User: My target is a cyclophilin-like domain-containing protein from Coriobacteriia, possibly just one domain of it.

Target sequence: MTTIKLVFGNTEVFAQPNDSQTAKAFAEKLPVTIPVGGTGIDFCGRMPFALPYDEADVHSGWVNGDVNYNPHGGWFAVLYGDEEHSGRYGDQVVMGRIEGSELAKVQSLDGDFDLRIELA

Starting nanobody: QWQLVESGGGLVQAGGSLRLSCTASGFIFEDYVMGWYRQTAGNEREWVAFITLGDTTNYADSVKGRFTISRDNAKNTVYLQMNSLKPEDTAVYYCAASKSPRFSDPDVIAYWGQGTPVTVSS

The two are predicted to dock like this:
């Protein structure tokens, strides 16, 4: 029911947080602005705060659309590409997922953003 | 003991083309994001282009449309085709490898090549 809005410049993208302690803690920090850079497979940037997490939730790989926290490196990421090779990347905690109809919006974006994240 | 060996640099007239190659050994090449940085005298290294494990490419704004990156996993080699070269492309070009898609952050680079100089005369 809770929806997170990700604002990439003039583009608004909606995601659903999950019920993990990490996602709940992230939602309590909103609104936040995170500088992110596009890599062609995600938009990622330094998470401005540490979040609690269960080590059991830390895994390799992603599904396109995942909104993730990397607790060991301190990174925030919006994943949108190359899920087939994603198992080679570790240290992911899923906080939420972009709504399926919204993924194409993210895939069409290029460059760097001051990503504004807020409860919708 | 890993190695990244660049080749293909040299002197070229403005508007010309060069193709850089970088051959890797000592690590599992297909597990790495591969790419190129460049450095002009007195400046920090700046990223130029990279190619991910799934062949997704990314380019710095200054080279988009002129440079093309590709990889051949069977040969452990990454290529940079540089077309429509300008004097401002003059730099030492470094091959680089990373386990992270955040290639534009030099702190994530695991391996650096020795560099191959490129000079573009006007």
């Amino acid at each position: 029911m809770t929806t997170i809005k990700l604002v990439f410049g003039n583009t608004e993208v909606f995601a659903q947080p999950n019920d993990s302690q990490t996602a709940k803690a992230f939602a309590e920090k909103l609104p936040v602005t995170i500088p992110v850079g596009g890599t062609g497979i995600d938009f990622c940037g330094r998470m401005p705060f540490a979040l609690p997490y269960d080590e059991a939730d830390v895994h390799s790989g992603w599904v396109n659309g995942d909104v993730n926290y990397n607790p060991h490196g301190g990174w925030f990421a919006v994943l949108y590409g190359d899920e087939e090779h994603s198992g080679r990347y570790g240290d992911q905690v899923v906080m939420g997922r972009i709504e399926g109809s919204e993924l194409a919006k993210v895939q069409s974006l290029d460059g760097d953003f001051d990503l504004r994240i807020e409860l919708a | 003991q890993w190695q990244l060996v660049e080749s293909g640099g040299g002197l070229v007239q403005a508007g010309g083309s060069l193709r850089l190659s970088c051959t890797a050994s000592g690590f599992i090449f297909e597990d790495y994001v591969m790419g190129w940085y460049r450095q002009t005298a007195g400046n920090e290294r700046e990223w130029v282009a990279f190619i991910t494990l799934g062949d997704t490419t990314n380019y710095a704004d200054s080279v988009k449309g002129r440079f093309t990156i590709s990889r051949d996993n069977a040969k452990n080699t990454v290529y940079l085709q540089m077309n429509s070269l300008k004097p401002e492309d003059t730099a030492v070009y470094y091959c680089a490898a990373s386990k992270s898609p955040r290639f534009s952050d030099p702190d994530v680079i695991a391996y650096w090549g020795q560099g191959t100089p490129v000079t573009v005369s006007s």

What is the site like?

Expert: It spans target strands carrying D42, R46, N70, W75 and D112, loops including T39 to I41 and Y89 to D91, and helical H85 and R88. Numbering runs sequentially along each chain, without an antibody scheme. All structures and binding changes here are computed predictions, not observations.

User: What does S100Y, in the binder's CDR3, do to affinity?

Expert: It raises predicted affinity greatly, and this mutant becomes the parent sequence. With serine, the nanobody has no reliable placement. Tyrosine hydrogen-bonds to target N70 and rests against G90, suggesting that its long, hydroxyl-tipped side chain supplies an anchor.

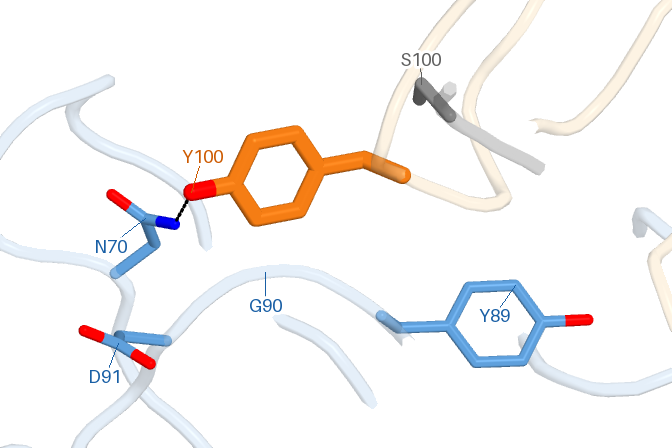
S100Y near target N70, Y89, G90 and D91, with the old side chain gray, the new one orange and target residues blue. The close-ups each come from a single predicted structure, whose polar contacts are dashed; the text counts only contacts that most of the models share.

User: Could L53I, in CDR2, give a tighter hold?

Expert: No, the predicted hold is looser. Leucine touches target H85, R88 and Y89, and its backbone hydrogen-bonds to Y89. Isoleucine loses H85 and that bond, while binder E30 and D31 lose contacts with R88. Branching nearer the backbone seems to fit less well.

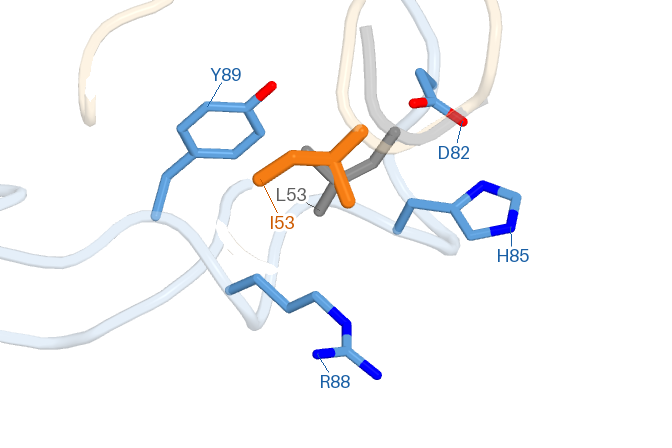
L53I beside target H85, R88 and Y89.

User: Does binding survive Y100F intact?

Expert: No, it is predicted to weaken sharply. Phenylalanine lacks the hydroxyl that bonds to target N70, and only grazes N70, Y89 and G90. The ring alone appears insufficient to seat this residue.

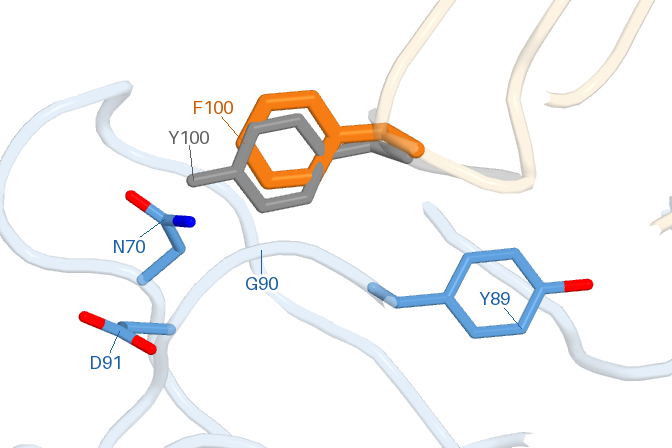
Y100F with target N70, Y89, G90 and D91.

User: Should I expect L53P to leave binding intact, or change it?

Expert: Expect a large change for the worse. Proline still touches target R88 and Y89 but loses H85 and the backbone bond to Y89. Binder Y100 gains a bond to target D91, yet binder K99 loses its bonds to R88 and G90, so the constrained backbone may unsettle CDR3 too.

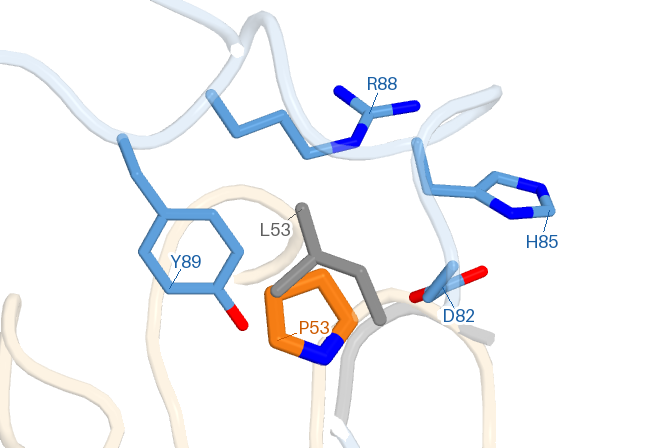
L53P near target H85, R88 and Y89.

User: What does L53W do to affinity?

Expert: It lowers predicted affinity greatly. Tryptophan may be too bulky for leucine's place against target H85, R88 and Y89, but the mutant has no dependable bound structure to confirm that.

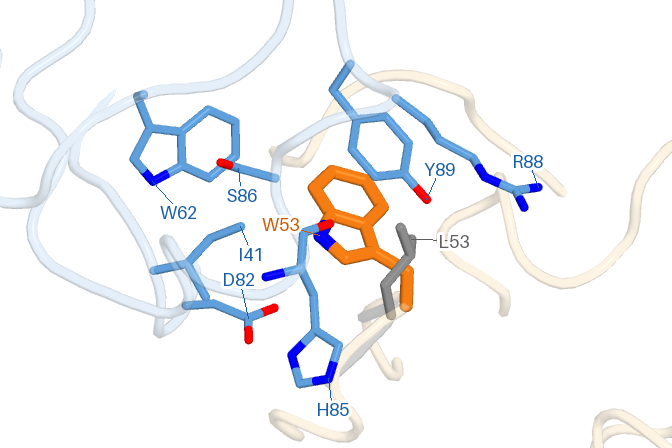
L53W amid target I41, W62, H85, R88 and Y89.

User: Could T56I, in CDR2, tighten the hold?

Expert: No, the modelled hold loosens. Both threonine and isoleucine lie against target G40, so the contacts do not explain why the more hydrophobic residue fares worse.

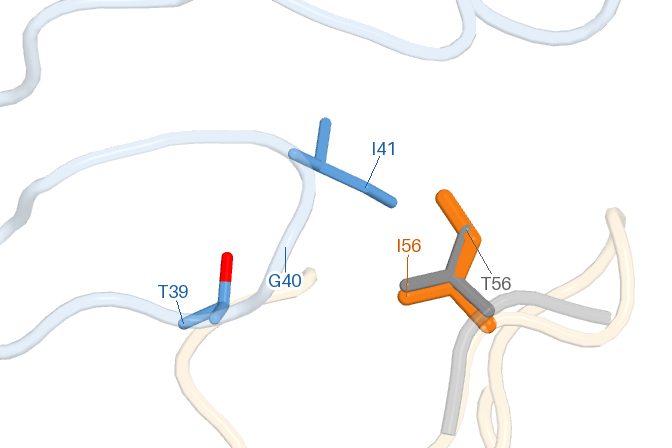
T56I beside target T39, G40 and I41.

User: Does binding come through D31E, in CDR1, intact?

Expert: No, computed binding weakens greatly. Aspartate forms a salt bridge with target R88, whereas glutamate merely touches it. Binder E30, L53 and K99 also lose hydrogen bonds. The charge is unchanged, so the extra methylene probably misplaces the carboxylate.

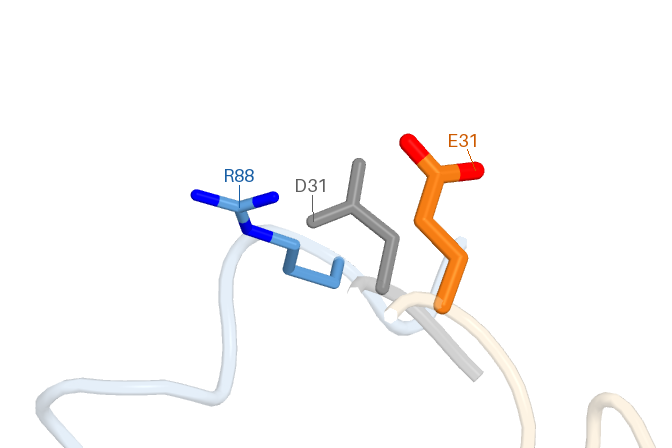
D31E next to target R88.

User: Should I expect Y100N to change binding?

Expert: Yes, expect it to be much worse. Asparagine gives up tyrosine's contacts with target N70 and G90 and only brushes W75, while binder L53 and K99 lose hydrogen bonds. It is polar, but apparently too short to reach N70.

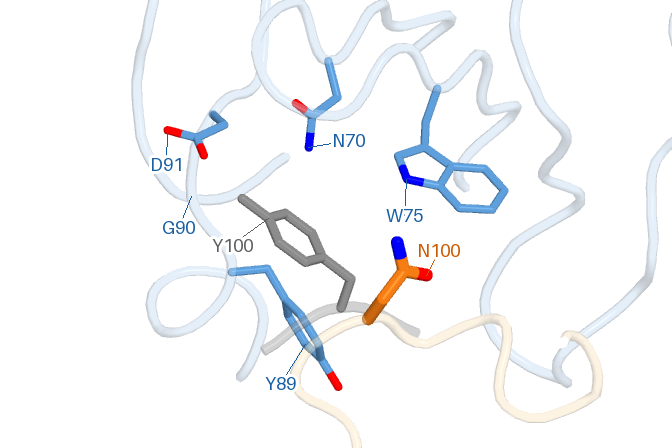
Y100N with target N70, W75 and G90.

User: How does L53S affect affinity?

Expert: Predicted affinity falls steeply. Of leucine's target partners, serine keeps only R88, and binder K99 and Y100 lose contacts with target G90. A small polar side chain probably cannot cover the surface leucine does.

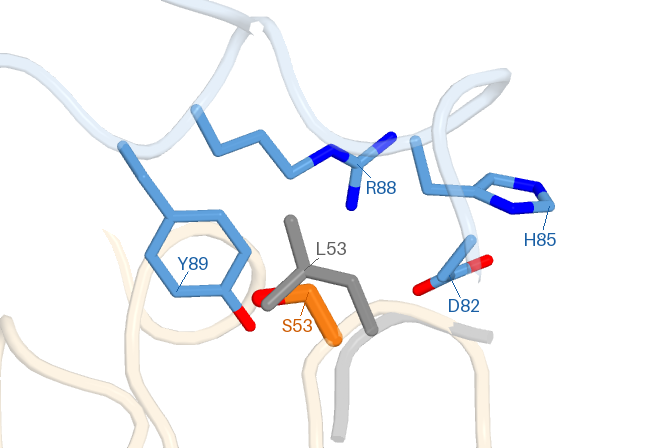
L53S beside target H85, R88 and Y89.

User: Could P101I, in CDR3, give a firmer grip?

Expert: No, the predicted grip is weaker. Proline nestles against target I41, D42 and Y89; isoleucine keeps these and adds T39 and W62. Contacts alone do not explain the loss, but proline's ring may help shape the loop.

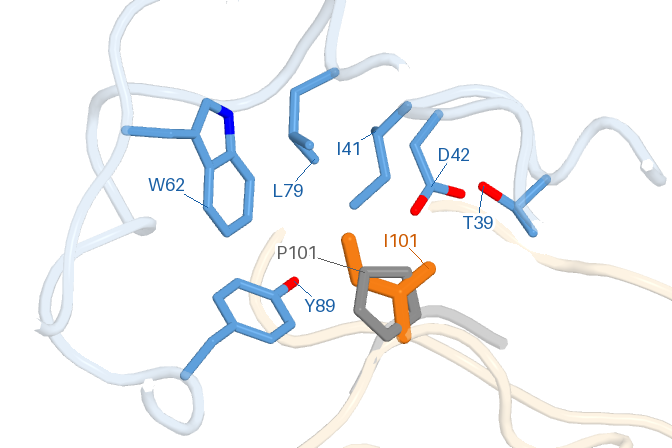
P101I among target T39, I41, D42, W62 and Y89.

User: Does binding survive S104R, in CDR3?

Expert: Yes, and it is predicted to improve, so this replacement joins S100Y in the parent sequence. Serine has no lasting target contact, while the long, positive arginine forms a salt bridge with target D112, the likely source of the gain. Binder Y100 also gains a bond to target D91's backbone, although binder D105 leaves target W75 and binder R102 now lies near the like-charged target R46.

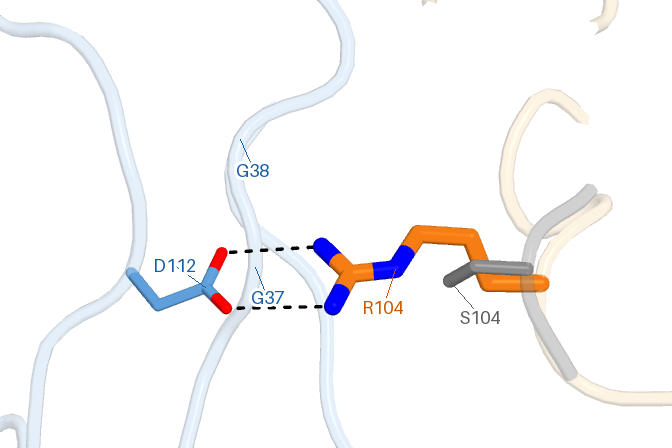
S104R near target G37, G38 and D112.

User: Should I expect P101W to preserve binding, or alter it?

Expert: Expect it to worsen greatly. Tryptophan retains proline's partners, reaches target W62 and hydrogen-bonds to D42. However, binder D31, L53 and K99 lose contacts with target R88 and Y89. As with isoleucine, losing proline may reshape the loop, with greater bulk adding to the cost.

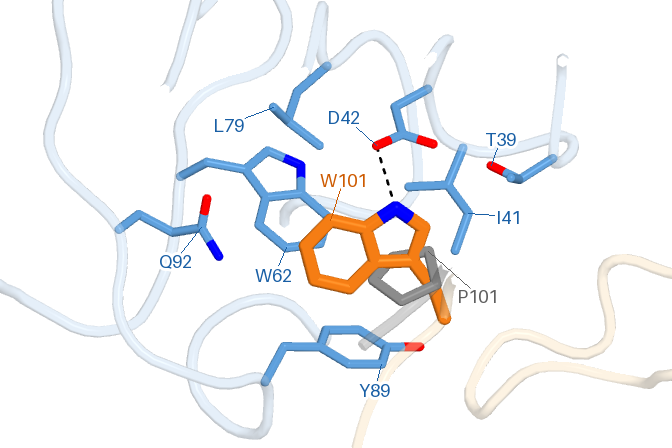
P101W among target I41, D42, W62 and Y89.

User: What does Y100I do to affinity?

Expert: It lowers computed affinity sharply. In the parent sequence, tyrosine bonds to target N70 and D91's backbone while lying against W75 and G90. Isoleucine only skims W75 and Y89, and its side chain cannot form hydrogen bonds.

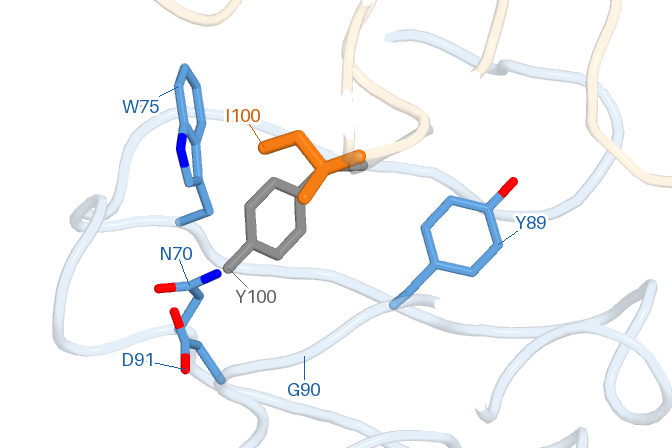
Y100I with target N70, W75, Y89, G90 and D91.

User: Could Y100T give a tighter hold?

Expert: No, the predicted hold is far looser. Threonine loses tyrosine's bonds and hardly reaches target Y89. Binder R102 gains a salt bridge to target D42, but binder E30, K99 and P101 lose contacts. A hydroxyl this close to the backbone seems no substitute for tyrosine's.

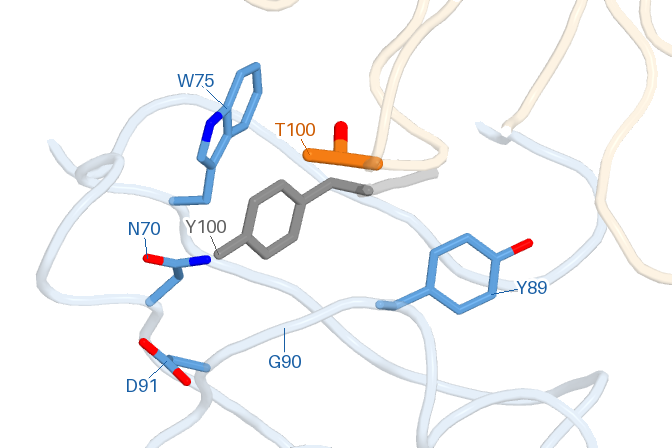
Y100T near target N70, Y89 and D91.

User: Does binding stay intact with R102F, in CDR3?

Expert: Yes, and modelled binding improves, so the parent sequence takes on this replacement. Phenylalanine covers target C44, G45 and W75 as arginine does. It gives up a hydrogen bond to C44's backbone but removes a positive charge beside target R46. Relief of that repulsion plausibly outweighs the lost bond.

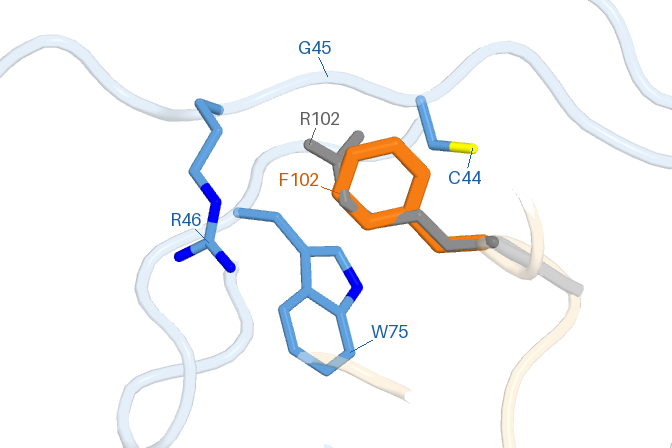
R102F beside target C44, G45, R46 and W75.

User: Should I expect K99R, in CDR3, to leave binding intact, or change it?

Expert: Expect about the same binding, so the parent sequence keeps lysine. Both long, positive residues hydrogen-bond to target R88's backbone and pair backbone to backbone with G90. Arginine adds a bond to Y89's backbone without evident benefit.

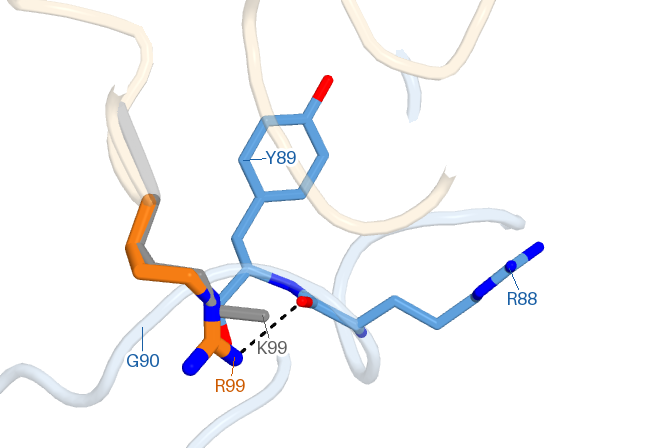
K99R with target R88, Y89 and G90.

User: What does Y100W do to affinity?

Expert: It lowers predicted affinity greatly. Tryptophan lies against target N70, W75 and G90 but lacks tyrosine's bonds to N70 and D91, and binder T52 and K99 lose packing. Aromatic contact apparently cannot replace a well-placed hydroxyl.

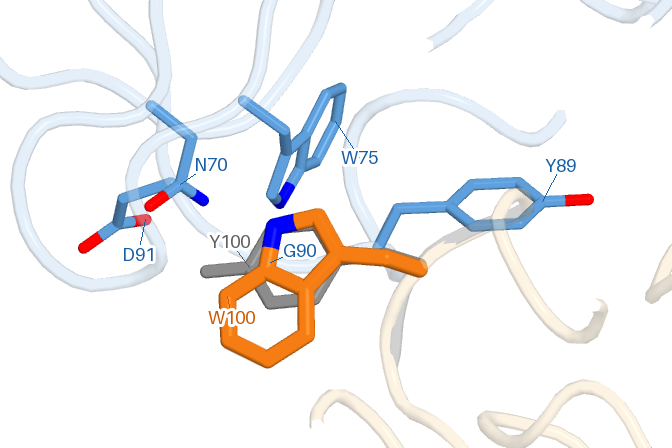
Y100W among target N70, W75, G90 and D91.

User: Which design comes out best overall?

Expert: The one carrying S100Y, R102F and S104R. It has a confidently modelled interface and is predicted to bind far better than the starting nanobody.

Its sequence: QWQLVESGGGLVQAGGSLRLSCTASGFIFEDYVMGWYRQTAGNEREWVAFITLGDTTNYADSVKGRFTISRDNAKNTVYLQMNSLKPEDTAVYYCAASKYPFFRDPDVIAYWGQGTPVTVSS

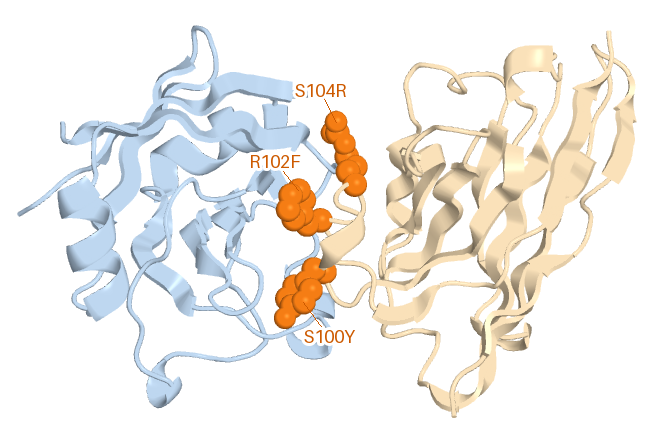
The whole final complex, with the target pale blue, the binder pale orange and side chains that differ from the start as orange spheres.

User: What does this target want from a binder?

Expert: In CDR3, the predictions favor tyrosine at 100 to reach target N70 and D91, proline at 101 against I41, D42 and Y89, an uncharged phenylalanine at 102 over C44, G45 and W75, and arginine at 104 opposite D112. Position 99 accepts lysine or arginine. Binder D105 and D107 form salt bridges with target R46, though no mutant tests them.

In the other loops, they favor a short acid at 31 to pair with target R88, leucine at 53 across H85, R88 and Y89, and threonine over isoleucine at 56.

They argue against placing positive charge beside target R46, removing or repositioning binder Y100's hydroxyl, and changing the shape of binder L53 or P101. Extra local contacts are no assurance of better predicted binding, especially when hydrogen bonds along target R88 to G90 are lost in exchange.